# Refining a minibinder against 4-oxalocrotonate tautomerase

The target is a bacterial enzyme, 4-oxalocrotonate tautomerase. The site considered here combines parts of helices and strands with neighboring loops, and it presents charged side chains, nonpolar patches and exposed backbone.

Target sequence: MPVAIFNLKKGRTPQSKRKMADAVQAAIVANLGIPDEDRYQLFREYDSDDYIHTEGYLGLSYSSKLLILEITFIQGRPDETKKALLRDINERLVATGEISADDIFITIHEVGRANISFGRGLAQRAQ

The starting minibinder has 73 residues: SKLSEEEFRRKWRELIKLLQELMKEYGFKDRGEFEDVFMFFSQIAYEALKKGISYETVAKILREFVKAAAEER

Predicted complex (target, then binder):
């Protein structure tokens, strides 16, 4: 069920966004062990005035292409799986040529089985 | 003895890839079941590797357990 939300400024081509979306999905499949078709991806594009961030942190430099990626999935995976996912997403995104390593900001959001409904108001994974 | 952090991460990637391949091979197709079974065996593999059990031994265990789990369905 992993859901990926891509927050970035407007201006990327559909082809660029698809390359990044495919790279992130490949990392999710490889590290979280979900089937290939288990894919939920949203792009939230902002005007520059609505996308405010620092120029850098911890020796990182953030450009106008900064991606703030939110990934939500059901809890229960070890920390090493989550660390591996963070590394693999960065590596695969950089490999697309569409974004630099410093511009990939990721948050992981874990949900309990009772905290998700896939539809019909049911917590299907808590049954 | 404990693996270096880099060697542990490399072996962990190999185990995760192996587990995913095994589950596909044995026909785990339901998305919820696939995720639940993968999470269960990946946690076992993680703890075993962290305690110093060799990659080869953990891989052998996963092959037998995934096969057995598929047969119980």
């Amino acid at each position: 069920m992993p859901v990926a939300i891509f927050n970035l400024k407007k201006g990327r081509t559909p082809q660029s966004k698809r390359k990044m979306a495919d790279a992130v999905q490949a990392a999710i499949v490889a590290n979280l062990g979900i089937p290939d078709e288990d894919r939920y991806q949203l792009f939230r594009e902002y005007d520059s005035d609505d996308y405010i961030h620092t120029e850098g942190y911890l020796g990182l430099s953030y450009s106008s292409k900064l991606l703030i990626l939110e990934i939500t999935f059901i809890q229960g995976r070890p920390d090493e799986t989550k660390k591996a996912l963070l590394r693999d997403i960065n590596e695969r995104l950089v490999a697309t040529g569409e974004i630099s390593a410093d511009d990939i900001f990721i948050t992981i959001h874990e949900v309990g089985r009772a905290n998700i409904s896939f539809g019909r108001g049911l917590a299907q994974r808590a049954q | 003895s404990k693996l270096s952090e880099e060697e542990f991460r490399r072996k962990w990637r190999e185990l995760i890839k192996l587990l995913q391949e095994l589950m596909k091979e044995y026909g785990f197709k339901d998305r919820g079941e696939f995720e639940d079974v993968f999470m269960f065996f990946s946690q076992i593999a993680y703890e075993a590797l962290k305690k110093g059990i060799s990659y080869e031994t953990v891989a052998k265990i996963l092959r037998e357990f995934v096969k057995a789990a598929a047969e119980e369905r």

All structures and outcomes here are computed, with each verdict resting on a predicted interface and none on an experiment. The starting design, which cannot be placed reliably on the target, is the initial running best. Each candidate is made from the running best and compared with it. Changes always refer to the binder, and target residues are labeled as such.

## 1. G32Q

G32 sits in the binder's helix 2 and has no assignable partner while the placement is uncertain. Replacing it with glutamine leaves predicted affinity about the same. Q32 rests against target R125, but this contact brings no evident advantage, and the change is not kept.

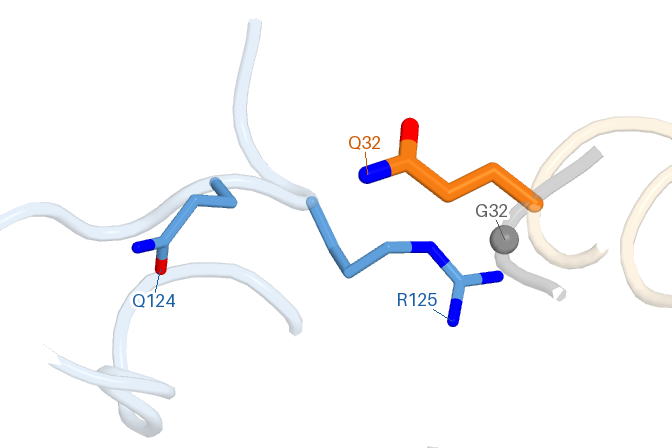
G32Q near target Q124 and R125, with the old side chain in gray, the new one in orange and target residues in blue. Dashes in these pictures mark polar contacts in a single prediction; the text follows the consensus of the predictions, so the two can differ.

## 2. D36Y and Q43Y

Tyrosines replace two polar residues of helix 2, neither with a defined contact. The pair is expected to reduce affinity. The binder still has no reliable placement, so contacts cannot explain the drop, and the starting design remains the running best.

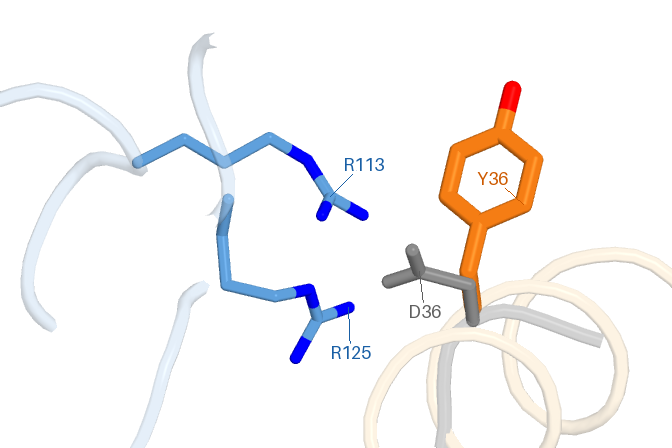
D36Y with target R113 and R125.

## 3. G32A and Y46W

This candidate adds a methyl group at position 32 and enlarges the aromatic ring at 46, both in helix 2 and without known partners. Predicted affinity is essentially unchanged. How the binder sits remains unresolved, and neither change is carried forward.

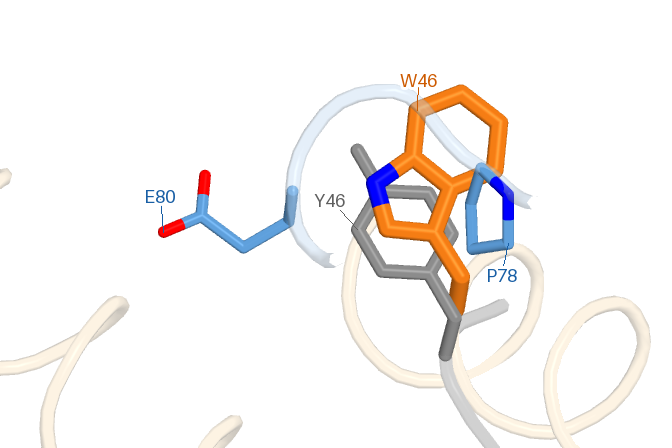
Y46W beside target P78 and E80.

## 4. F34R and M39I

In helix 2, still without defined contacts, phenylalanine becomes a charged arginine and flexible methionine becomes branched isoleucine. Predicted affinity is higher, making this the running best.

The binder now settles on the target, with R34 against target P35 and I39 against target G76 and R77. A compact isoleucine may fit well over the glycine-containing loop, although the two changes arrive together and their contributions cannot be separated.

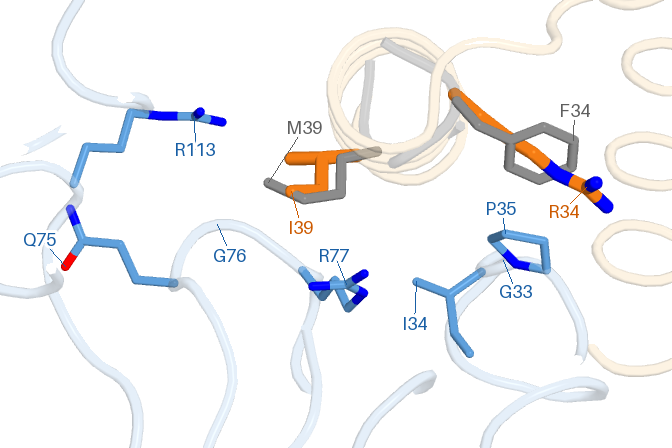
F34R and M39I among target G33 to P35, Q75 to R77, and R113.

## 5. R34Y

R34, which leans on target P35, becomes tyrosine. No appreciable shift in affinity is predicted. The ring covers target G33, I34 and P35, and binder Q20 gains a hydrogen bond to the backbone of target V29. Broader contact does not necessarily make a better interface, and R34 stays.

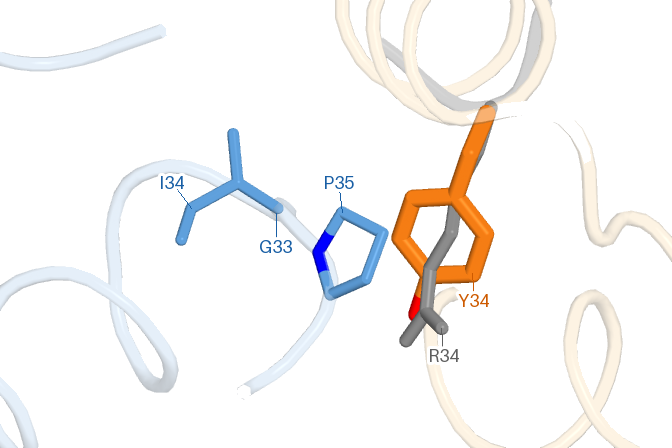
R34Y alongside target G33, I34 and P35.

## 6. Y46W

Y46 in helix 2 now lies against target P78 and E80. With tryptophan in its place, predicted affinity holds steady. W46 touches the same residues, suggesting that tyrosine already covers the useful surface, and the running best is unaltered.

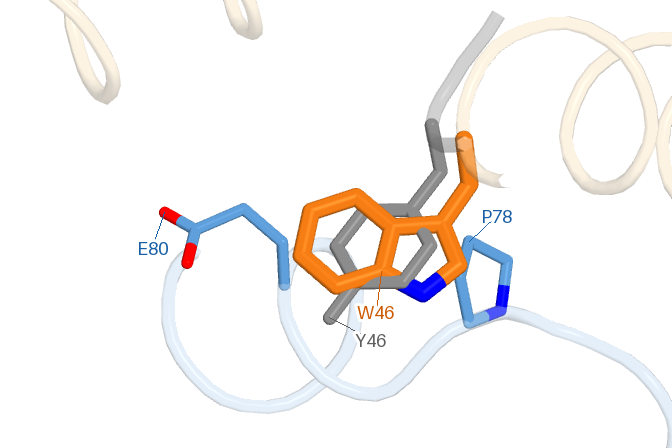
Y46W with target P78 and E80.

## 7. R9D and W12R

In helix 1, R9 presses against the similarly charged target R87, while W12 lies on target P78 and E80. Changing them to aspartate and arginine is expected to reduce affinity.

The binder loses its reliable placement, and both changes are dropped. Aspartate should in principle complement target R87, so losing the tryptophan ring is a plausible cause, but this pair does not establish it.

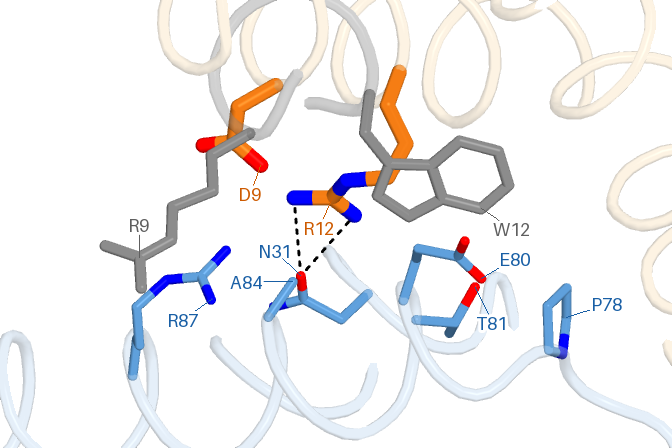
R9D and W12R near target P78, E80, T81 and R87.

## 8. Q43M

Q43 in helix 2 hydrogen-bonds to the backbone of target G76 and touches target P78. Methionine here gives much the same predicted affinity and is not adopted.

M43 keeps the proline contact without the hydrogen bond, while binder Q20 gains a bond to the backbone of target V29. That gain, or nonpolar packing, may offset the loss.

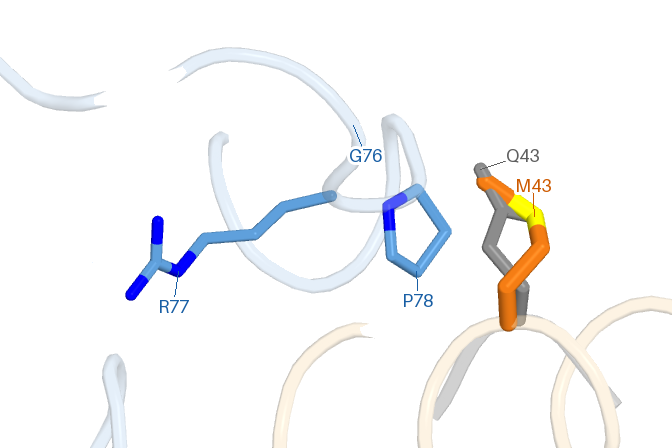
Q43M beside target G76, R77 and P78.

## 9. R34N

A short, neutral asparagine replaces the arginine resting on target P35. Predicted affinity stays level, so R34 remains. N34 hydrogen-bonds to the backbone of target G33, and binder Q20 to that of target V29. With arginine, tyrosine and asparagine faring alike, position 34 appears tolerant.

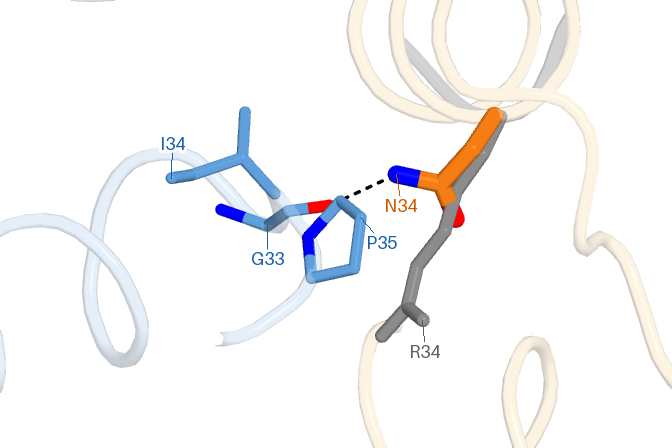
R34N with target G33, I34 and P35.

## 10. Q20N

Q20 in helix 1 hydrogen-bonds to the backbone of target A30 and touches target G33. Shortening it to asparagine is expected to enhance affinity, and the change joins the running best.

N20 keeps the hydrogen bond but leaves target G33, and binder Q43 loses contact with target P78. The contacts alone do not explain the gain. One possibility is that a shorter side chain gives up less freedom to make the same bond.

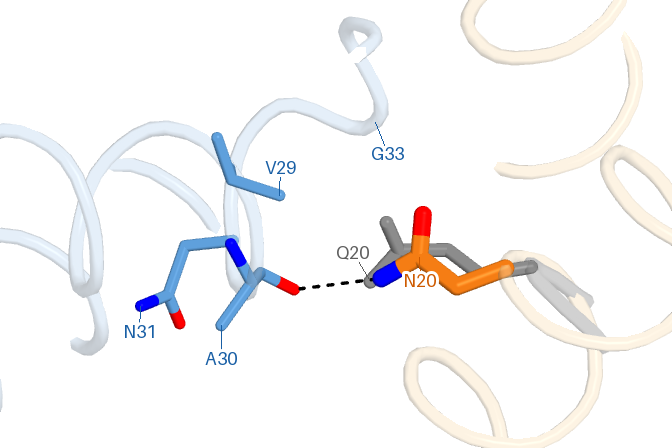
Q20N near target V29, A30, N31 and G33.

## 11. E35Q and Q43D

E35 in helix 2 touches target I34 and forms salt bridges with target R77 and R125, while Q43 bonds to the backbone of target G76. This candidate removes the charge at 35 and introduces one at 43. Predicted affinity is lower, and neither change is kept.

Q35 has only a hydrogen bond to target R125, and D43 finds no stable partner. Binder R34 gains a bond to the backbone of target G33, while binder R31 loses one to target Y40. Either change could be responsible: glutamine cannot form salt bridges, and aspartate lacks an amide to donate a hydrogen bond.

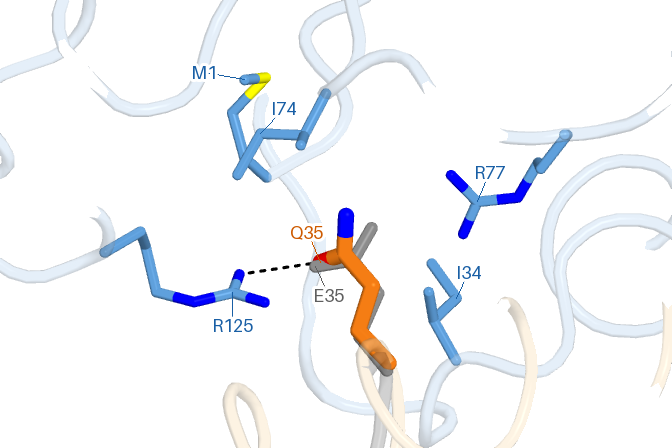
E35Q among target I34, R77 and R125.

## 12. Q43N

Q43, bonded to the backbone of target G76, becomes asparagine. The result is higher predicted affinity and a new running best.

N43 preserves the bond and touches target P78, while binder E35 loses its packing against target R125. As at position 20, a shorter amide may reach the backbone at a smaller cost in flexibility.

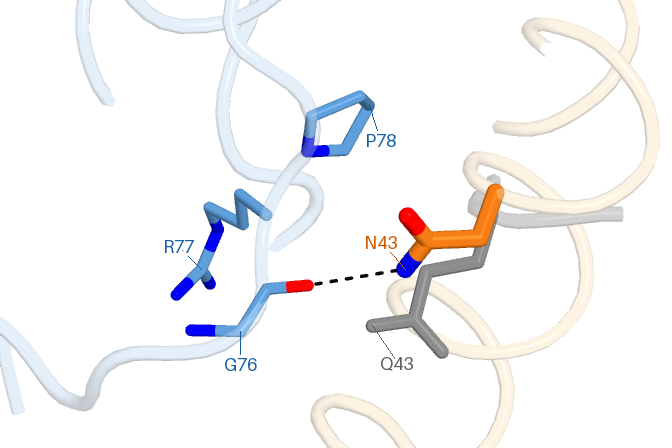
Q43N alongside target G76, R77 and P78.

## 13. I39Y and N43H

I39 rests on target G76 and R77, and N43 engages target G76 and P78. Both receive aromatic rings, tyrosine and histidine respectively. Predicted affinity is far lower, and the pair is discarded.

The binder can no longer be placed with confidence. The rings may crowd a loop that helix 2 approaches closely, though the fault cannot be assigned to either alone.

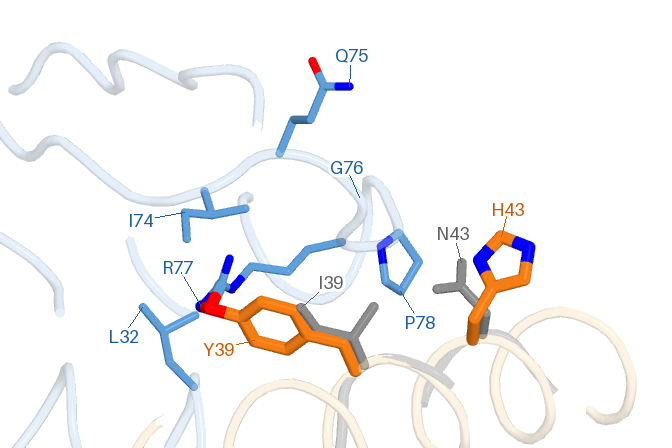
I39Y and N43H near target L32 and I74 to P78.

## 14. R9S and I16L

In helix 1, R9 sits against the positive target R87, and I16 only grazes target A30 and N31. Replacing them with serine and leucine is expected to enhance affinity, so both changes enter the running best.

S9 hydrogen-bonds to target R87, and L16 packs against target N31. Binder W12 trades packing for a hydrogen bond with target T81, binder R13 gains a salt bridge to target E91, and binder N20 adds a bond to the backbone of target V29. Relief of charge repulsion and a better-fitting leucine may together help helix 1 settle.

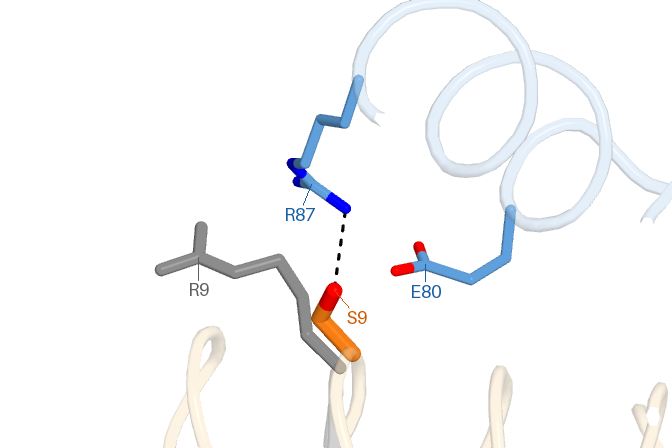
R9S with target E80 and R87.

## 15. R31A and Y46W

R31 in helix 2 touches target P35 and forms a salt bridge with target D38, while Y46 lies on target P78 and E80. With alanine and tryptophan in their places, predicted affinity falls, and the running best stands.

A31 retains only the contact with target P35, W46 keeps the tyrosine's partners, and binder R13 gains contact with target A84. Because Y46W alone is neutral in an earlier background, the missing salt bridge is the likelier cause.

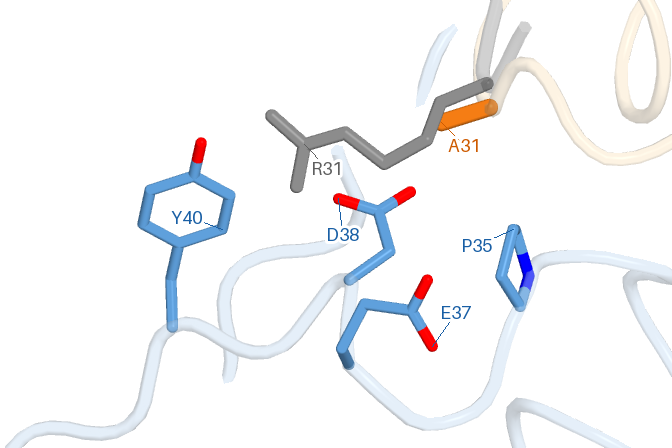
R31A near target P35, E37, D38 and Y40.

## 16. R31H

The same arginine, partner to target P35 and D38, now becomes histidine. This change is expected to reduce affinity and is set aside.

H31 touches target P35, E37 and D38 but forms no salt bridge. Histidine is shorter and mostly uncharged at neutral pH, which supports the inference that this acidic patch prefers a long, positive side chain.

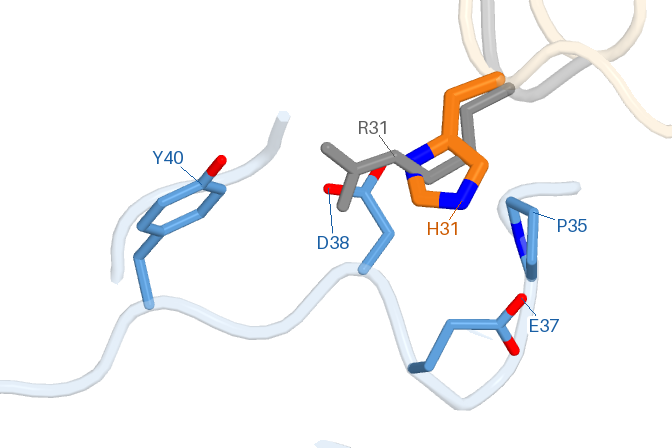
R31H beside target P35, E37, D38 and Y40.

## 17. W12F and R73Q

W12 covers target P78 and E80 and hydrogen-bonds to target T81, whereas R73, at the binder's C-terminus, has no lasting target contact. They become phenylalanine and glutamine. Predicted affinity is lower, so neither is retained.

F12 touches target E80 and T81 without the hydrogen bond or the proline contact. Binder S9 gains a bond to target E80, but binder L16 leaves target N31, and binder R13 approaches the like-charged target R87. Its place in the interface makes W12F the stronger suspect.

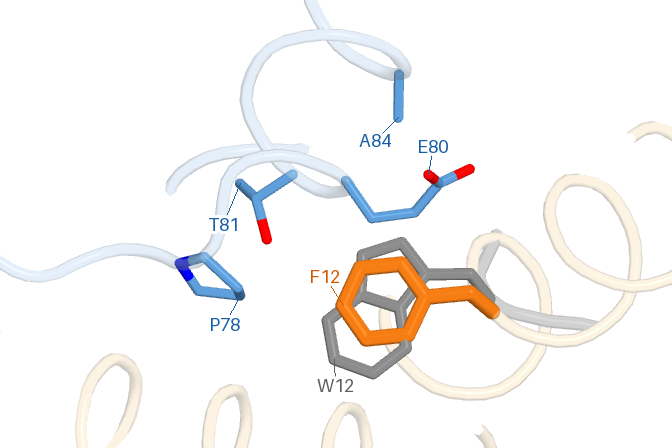
W12F among target P78, E80, T81 and A84.

## 18. W12F

Here phenylalanine is the only change, replacing the tryptophan that engages target P78, E80 and T81. Predicted affinity drops, and W12 stays.

The hydrogen bond and proline contact again disappear, as does the contact between binder L16 and target N31. Binder R13 touches target A84 but nears target R87, and binder N43 picks up packing against target P78. W12F is thus unfavorable by itself, probably because phenylalanine lacks both the reach and the NH donor of tryptophan.

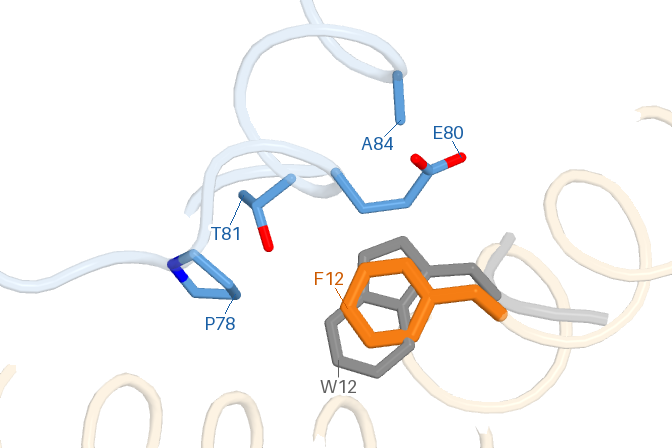
W12F with target P78, E80, T81 and A84.

## The resulting design

The overall best is candidate 14, which carries R9S, I16L, Q20N, F34R, M39I and Q43N. Its interface is modelled with confidence, and its predicted affinity is far higher than that of the starting design.

Final sequence: SKLSEEEFSRKWRELLKLLNELMKEYGFKDRGEREDVFIFFSNIAYEALKKGISYETVAKILREFVKAAAEER

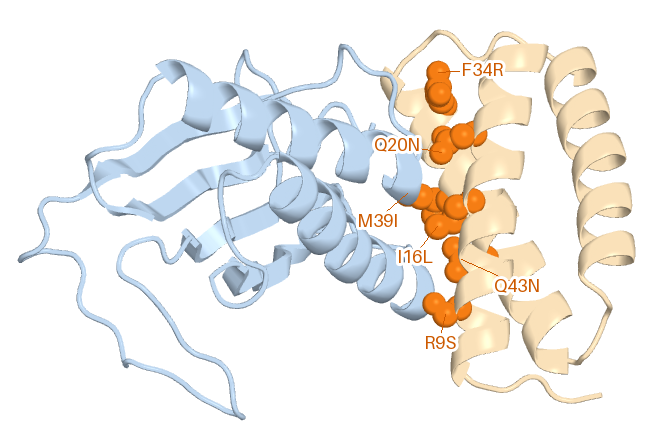
The final complex, with the target in pale blue, the binder in pale orange and side chains that differ from the start as orange spheres.

## What this target wants from a binder

On helix 1, the predictions favor tryptophan at 12, covering target P78 and E80 and bonding to target T81, and asparagine at 20, meeting the backbone of target V29 and A30. Serine at 9, facing target R87, and leucine at 16, facing target N31, are favored as a pair. Binder F8 also packs against target E80, and binder R13 pairs with target D88 and E91, though neither is varied.

On helix 2, the predictions favor complementary charges: arginine at 31 for target D38, and probably acids at 35 for target R77 and R125 and at 36 for target R113 and R125. The target loop from G76 to P78 appears to suit compact residues, with isoleucine at 39 and asparagine at 43. The evidence for 35, 36 and 39 comes from contacts and paired changes only. Binder F38, also unvaried, covers target L32 and G33. Position 46 accepts tyrosine or tryptophan, and position 34 tolerates quite different side chains.

The predictions argue against shrinking the ring at 12, giving up the salt bridges of helix 2, or placing rings at both 39 and 43. They also suggest keeping positive charge away from target R87.